Nanobody variants against a Lactobacillus XRE-family helix-turn-helix domain

Target, the XRE-family helix-turn-helix domain of a Lactobacillus DNA-binding transcriptional regulator: MKIGLKIKFYRTKNRLTQEQLGNQLLVSRKTISSWENDRSVPDLETLLKLSDIFNITLDYVLHQDITKTQNIKTQYYIGISSTH

Starting binder, a nanobody (VHH): QVQLQESGGGLVQAGGSLRLSCTTSGFSDGPFFDSWFRQAPGEEREFVGEISRRGGITRYADSVKGRFTISRDNAKNTFYLQMNSLKTEDTAVYYCARKDPAIGTGPSASDYDPWGQGTQVTVSS

Modelled complex:
Amino acid sequence: MKIGLKIKFYRTKNRLTQEQLGNQLLVSRKTISSWENDRSVPDLETLLKLSDIFNITLDYVLHQDITKTQNIKTQYYIGISSTH
Amino acid sequence: QVQLQESGGGLVQAGGSLRLSCTTSGFSDGPFFDSWFRQAPGEEREFVGEISRRGGITRYADSVKGRFTISRDNAKNTFYLQMNSLKTEDTAVYYCARKDPAIGTGPSASDYDPWGQGTQVTVSS
Repeated sequence: MKIGLKIKFYRTKNRLTQEQLGNQLLVSRKTISSWENDRSVPDLETLLKLSDIFNITLDYVLHQDITKTQNIKTQYYIGISSTH
Repeated sequence: QVQLQESGGGLVQAGGSLRLSCTTSGFSDGPFFDSWFRQAPGEEREFVGEISRRGGITRYADSVKGRFTISRDNAKNTFYLQMNSLKTEDTAVYYCARKDPAIGTGPSASDYDPWGQGTQVTVSS
């Protein structure tokens, strides 16, 4: 999953509008939209802030390759043992 | 539910320093920011600053920028307000509070729940 889709997924999961997320990061709604549509990419400092806001690991923000099987198993166990 | 408790208030001379603590307990579902407010006699509560869940994002009111620093230690369930170069204008009751950013977008006191009970800071000249 591209990073823009992950940002959108976690933003909507946390019930945040693009404007609300932008206010927390001190960026415009247009900047959030640009990231979510893959027109630009957040820098590492911003990705760390996103992981903080979404309360997820940076690996979940960045990871999307052949280790999906391990991540799917981990996400499954997290889903069984915790409520989000 | 979430509870907040301030400590560390007291009397300090102008130019001095003081550190306030806010101990948190309970679980918050979803994102949150923890904040400091202050209230001088006869005034409304004024936003001082805020910190994200993991401490990666901080924001301050213009009146305290460069003098106050917010930090947290999640192993102790505590966040702090370090106040340096104190002025008599900083005299107030200081409150900690939690904000859900999906409810409010500004520093309005109505966007915060819960609140601590407050701790007095008095800066003498």

The site spanned two mostly helical stretches of the target, N14 to L26 and L48 to T57. The binder's CDR2 gathered around target D52, hydrogen bonding to it through S52 and the backbone of R54, G55 and G56. CDR3 lay against target R15, L16, Q20 and Q24. In CDR1, P31 rested on target N14 and I53, and F33 on target Q24. Residues are numbered sequentially along each chain, not by an antibody scheme. All structures and effects on binding came from computation, and none was measured.

The first mutant, P31Y, was predicted to weaken binding greatly relative to the starting design. The CDR1 proline had fitted against target N14 and I53, and with tyrosine in its place the binder could not be positioned reliably. Proline is compact and restrains the backbone, so a large aromatic replacement may have both crowded the site and loosened the loop.

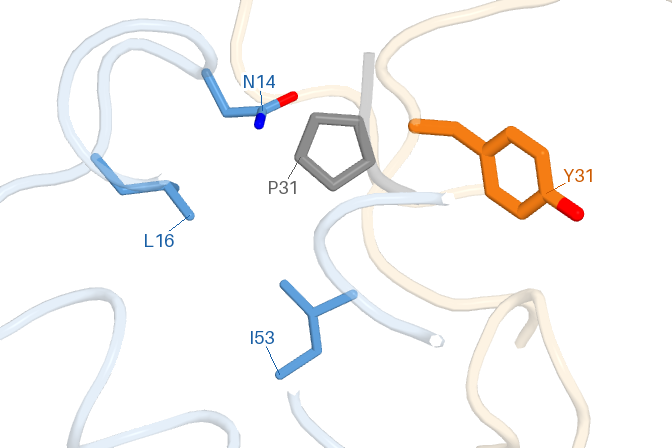
P31Y laid onto the earlier design's pose, with the old side chain in gray, the new one in orange, and target N14, L16 and I53 in blue. Here and below, any dashes link polar atoms that lie close in one sampled model; a bond that most other predictions lack is treated as absent in the text.

R54G, in CDR2, was strongly disfavored by the calculation. The arginine had hydrogen bonded to target N55 and to the backbone of target S51 and I56, while lying along D52 and N55. No dependable complex emerged for the mutant. Glycine could in principle keep the backbone bond to target D52, but it has no side chain to supply the rest.

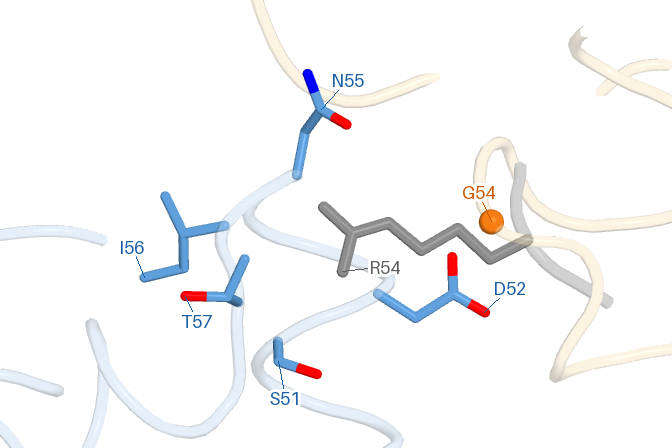
R54G beside target S51, D52, N55, I56 and T57.

With R54E, the nanobody was expected to be a far weaker binder than the start. Its placement was uncertain, so the glutamate's contacts could not be read. A carboxylate cannot donate hydrogen bonds to backbone carbonyls as arginine can, and it would probably be repelled by target D52. The starting design remained the running best.

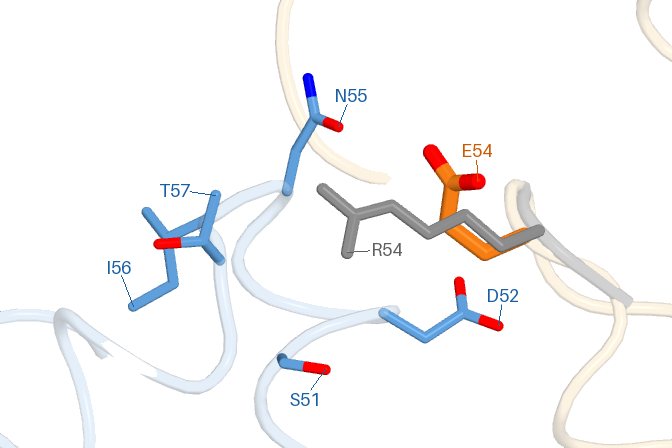
R54E laid onto the earlier design's pose, with target S51, D52, N55, I56 and T57.

A102R, in CDR3, was predicted to strengthen binding. The alanine had touched target R15 and made a backbone hydrogen bond to target Q20. Arginine kept both and also reached target L16. Elsewhere, binder P31 traded target I53 for L16, and binder R59 settled against target L26. There were apparent costs: the new positive charge sat near target R15, binder D100 lost its salt bridge to that residue, and binder T105 left target Q20. The added packing on the two leucines may have outweighed these. A102R was carried forward in the new running best.

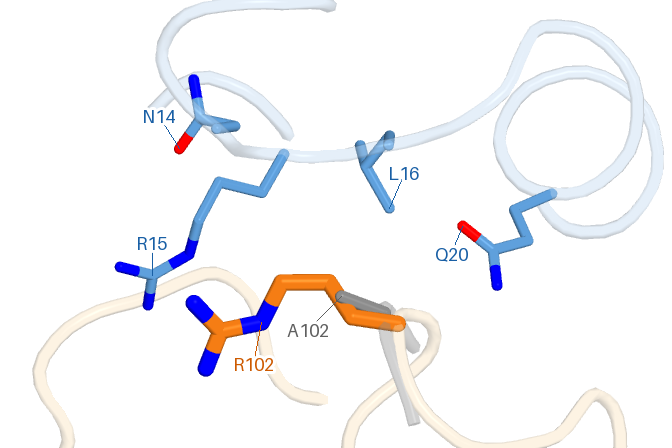
A102R with target N14, R15, L16 and Q20.

On that background, R59V underperformed badly in silico. Binder R59 had extended from CDR2 to hydrogen bond with the backbone of target N23 and lean on target L26. The valine mutant gave no trustworthy binding geometry. A short, branched side chain cannot make that hydrogen bond and probably lacked the reach for the leucine as well.

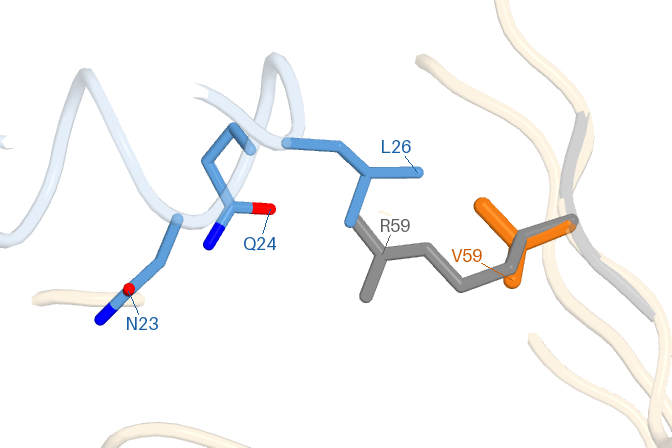
R59V laid onto the earlier design's pose, near target N23, Q24 and L26.

P31Y, tried now alongside A102R, was expected to reduce affinity sharply. In the running best, the proline lay against target N14 and L16, and tyrosine again left the binder's position unresolved. The proline's shift in neighbors had apparently made the spot no more accommodating to a bulky ring.

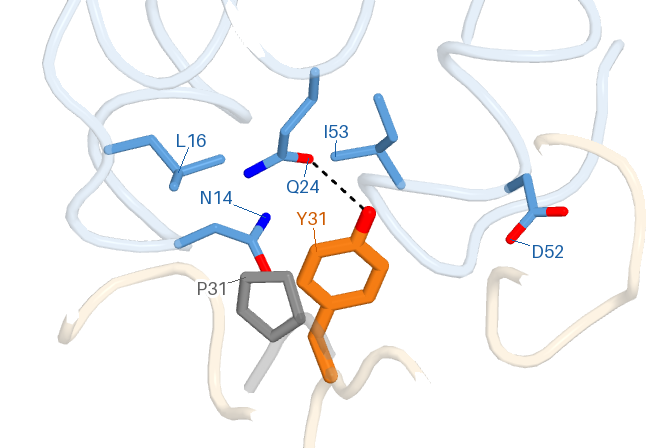
P31Y among target N14, L16, Q24, D52 and I53.

The calculation disfavored F33S relative to the running best. The CDR1 phenylalanine had covered target Q24, which serine only grazed. New hydrogen bonds appeared from binder R54 to target S51 and from the backbone of binder P101 to target Q20, but they did not compensate. The ring's broad surface against the glutamine seemed to be worth more.

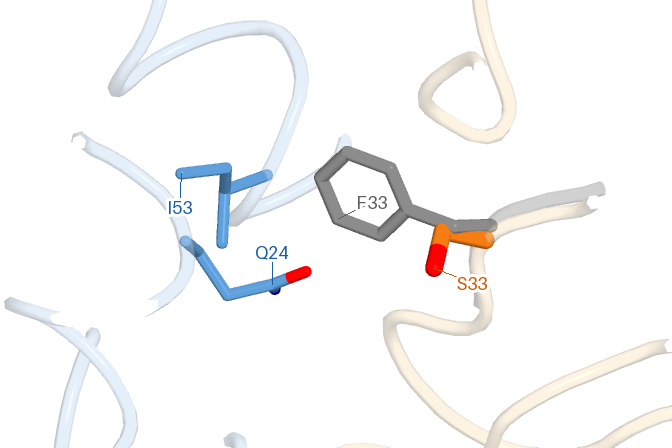
F33S next to target Q24 and I53.

R59S+R102N was predicted to weaken binding severely, and no reliable arrangement of the two chains was found. The changes shortened both the binder arginine that reached target N23 and L26 and the one that lay along target R15 and L16. Small polar residues probably could not span those distances. Neither change was tested alone, although R59V suggested that losing R59 could account for much of the damage.

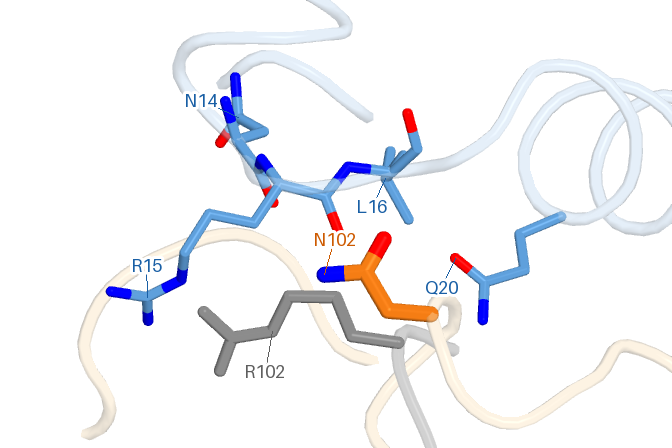
R102N laid onto the earlier design's pose, with target N14, R15, L16 and Q20.

G56S outperformed the running best in silico. The CDR2 glycine had offered only a backbone hydrogen bond to target D52. Serine preserved it, added a side-chain hydrogen bond to the same aspartate, and nestled against target K49 and D52. The backbone of binder R53 also gained a bond to D52. A small hydroxyl side chain appeared to fill out the loop's hold on the carboxylate without disturbing it. The running best became G56S+A102R.

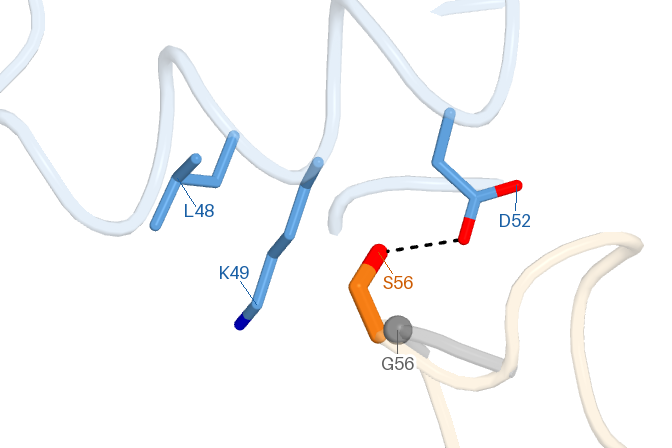
G56S against target L48, K49 and D52.

Added to this design, P31Y was expected to give a much weaker binder. This time the contacts could be read. Where proline had met target N14 and L16, tyrosine lay against L16, Q24 and I53 and hydrogen bonded to Q24. However, binder F33 lost target Q24, binder P101 lost target L16, and binder R53 exchanged its backbone bond to target D52 for a bond to the backbone of target I53. The tyrosine seemed to win its contacts by displacing its neighbors.

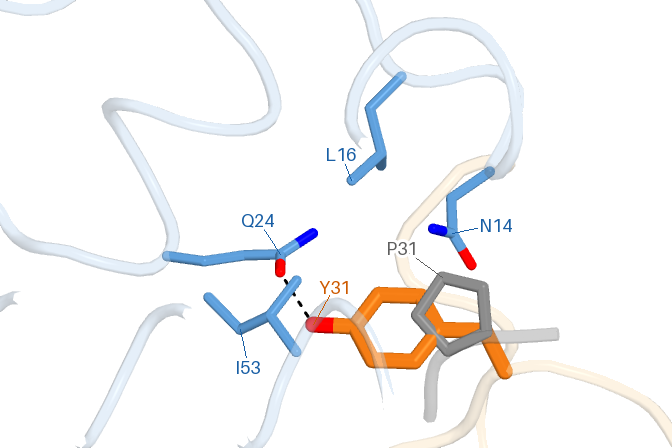
P31Y with target N14, L16, Q24 and I53.

F33S+R102S was expected to reduce affinity. Binder S33 scarcely reached target Q24. Binder S102 kept the contact with target R15 and the backbone bond to target Q20 but lost target L16, much like the original alanine. Relieving the like-charge pairing with R15 was evidently not enough to offset the lost packing. Since F33S had been disfavored by itself, the share due to R102S was unclear.

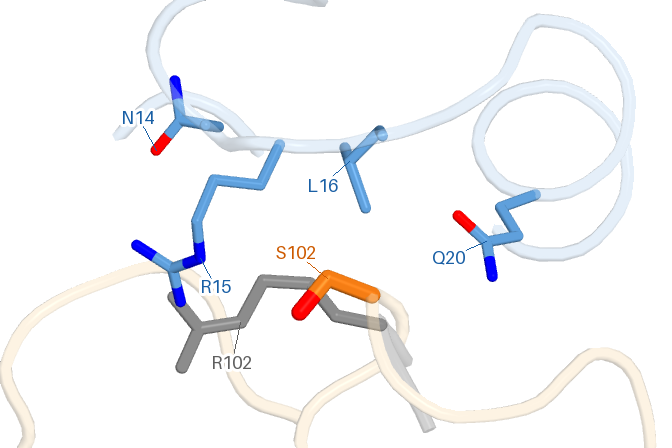
R102S beside target N14, R15, L16 and Q20.

R54Q underperformed the running best in silico. Glutamine retained the backbone bond and packing with target D52, along with a hydrogen bond to target N55. It gave up the arginine's bonds to the backbone of target S51 and I56 and its packing against N55. A neutral amide seemed able to do part of the job, but to lack the length and the spread of donors that arginine provides.

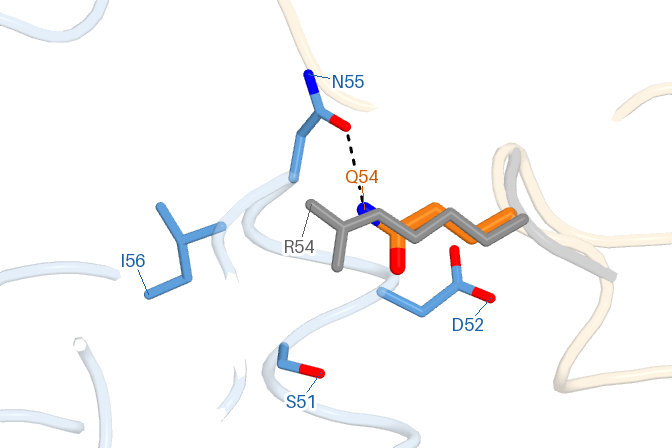
R54Q, with the old binder laid onto the new pose, near target S51, D52, N55 and I56.

S56E+I103T was favored by the calculation. Binder E56 lost the serine's side-chain bond to target D52 but kept the backbone bond, and its packing extended from target K49 and D52 to L48. The nearby lysine may have eased placing one acid beside another, though no salt bridge was seen. Binder residue 103 only brushed target Q20, whether as isoleucine or threonine. Elsewhere, binder K99 and T105 gained hydrogen bonds to target Q24 and N23, respectively, and binder R54 moved a bond from the backbone of target S51 to that of N55. The benefit could have come from either change or both, and the pair joined A102R in the running best.

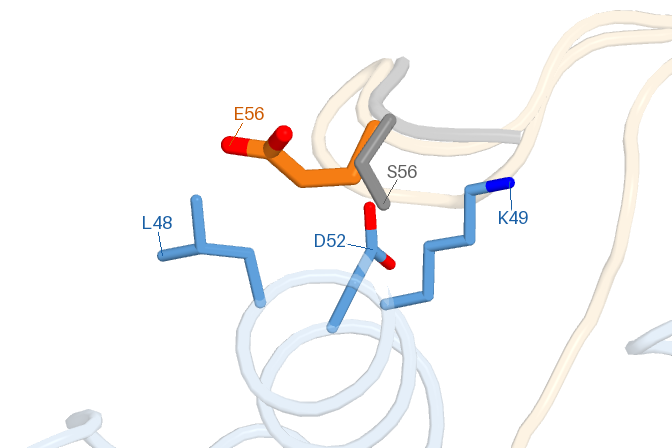
S56E alongside target L48, K49 and D52.

F33N+T105N was predicted to weaken binding by a wide margin. Binder N33 replaced the ring's packing on target Q24 with a hydrogen bond, while binder N105 still touched target N23 but lost the threonine's hydrogen bond to it. The bonds from binder K99 to target Q24 and from the backbone of binder R53 to target D52 also disappeared, although binder R54 regained the backbone of target S51. The result fitted a preference for a ring at position 33, but the two changes could not be separated.

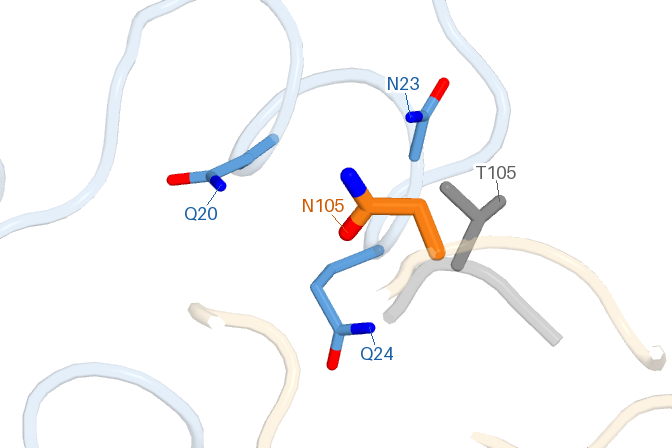
T105N near target Q20, N23 and Q24.

P31N+R102Y was heavily disfavored by the calculation. Binder P31 and R102 had shared target L16, with the proline also on target N14 and the arginine on R15 and Q20. The mutant could not be placed with any certainty, leaving no new contacts to explain the result. A more flexible CDR1 and a rigid ring in CDR3 might each have disrupted this patch.

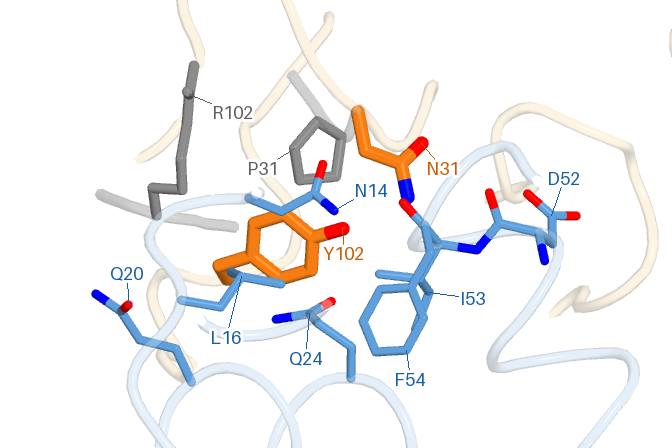
P31N+R102Y laid onto the earlier design's pose, with target N14, L16, Q20, Q24, D52, I53 and F54.

P101W was expected to reduce affinity greatly. The CDR3 proline had sat against target L16 and Q24, whereas tryptophan lay on R15 and L16 and left Q24. Binder R102 lost its packing on target R15, and binder K99 its bond to target Q24. CDR2 shifted too: R53 lost its backbone bond to target D52, while R53 and R54 gained bonds to the target backbone at I53 and S51. As at position 31, a large aromatic in place of proline appeared to unsettle the surrounding contacts, and the change was not kept.

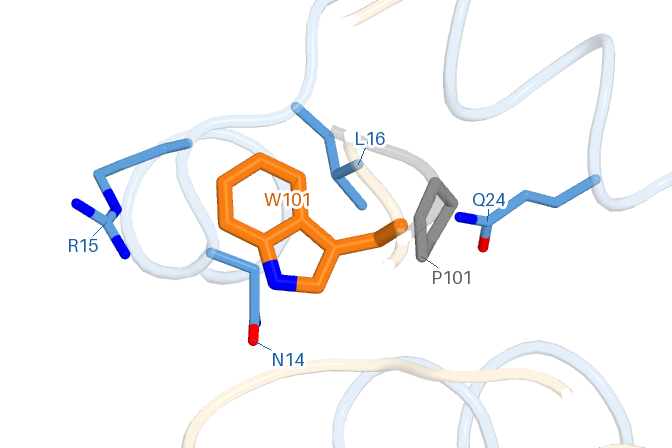
P101W beside target N14, R15, L16 and Q24.

The best design overall was G56E+A102R+I103T relative to the start, and it was expected to be a far stronger binder. Its interface was modelled with confidence and included a salt bridge between binder D29 and target R15.

Final sequence: QVQLQESGGGLVQAGGSLRLSCTTSGFSDGPFFDSWFRQAPGEEREFVGEISRRGEITRYADSVKGRFTISRDNAKNTFYLQMNSLKTEDTAVYYCARKDPRTGTGPSASDYDPWGQGTQVTVSS

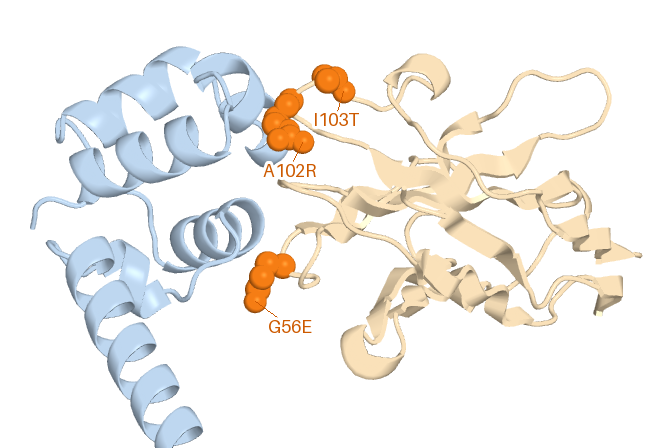
The whole final complex, with the target in pale blue, the binder in pale orange, and the side chains that differ from the start as orange spheres.

Taken together, the predictions favored a binder whose CDR2 surrounds target D52 with hydrogen bonds, from S52 and the backbone of residues 53 to 56. Binder position 54 called for arginine, a long donor able to reach the target backbone around N55 and I56. Glutamine was a partial substitute, and glycine and glutamate were much poorer. Binder position 56 had room for a side chain facing target K49 and D52: serine was preferred to glycine, and glutamate, tested only together with I103T, was preferred to serine. Arginine was also favored at binder position 59, reaching target N23 and L26, and at 102, lying on target R15 and L16 despite the like charge.

Around target L16 and Q24, the predictions favored compact prolines at binder positions 31 and 101 and a phenylalanine ring at 33, accompanied by hydrogen bonds from binder K99 and T105 to target Q24 and N23. They argued against replacing those prolines with bulky aromatics, shortening the arginines at 54, 59 and 102, or exchanging the ring at 33 for a small polar residue, even where the replacement made new contacts of its own.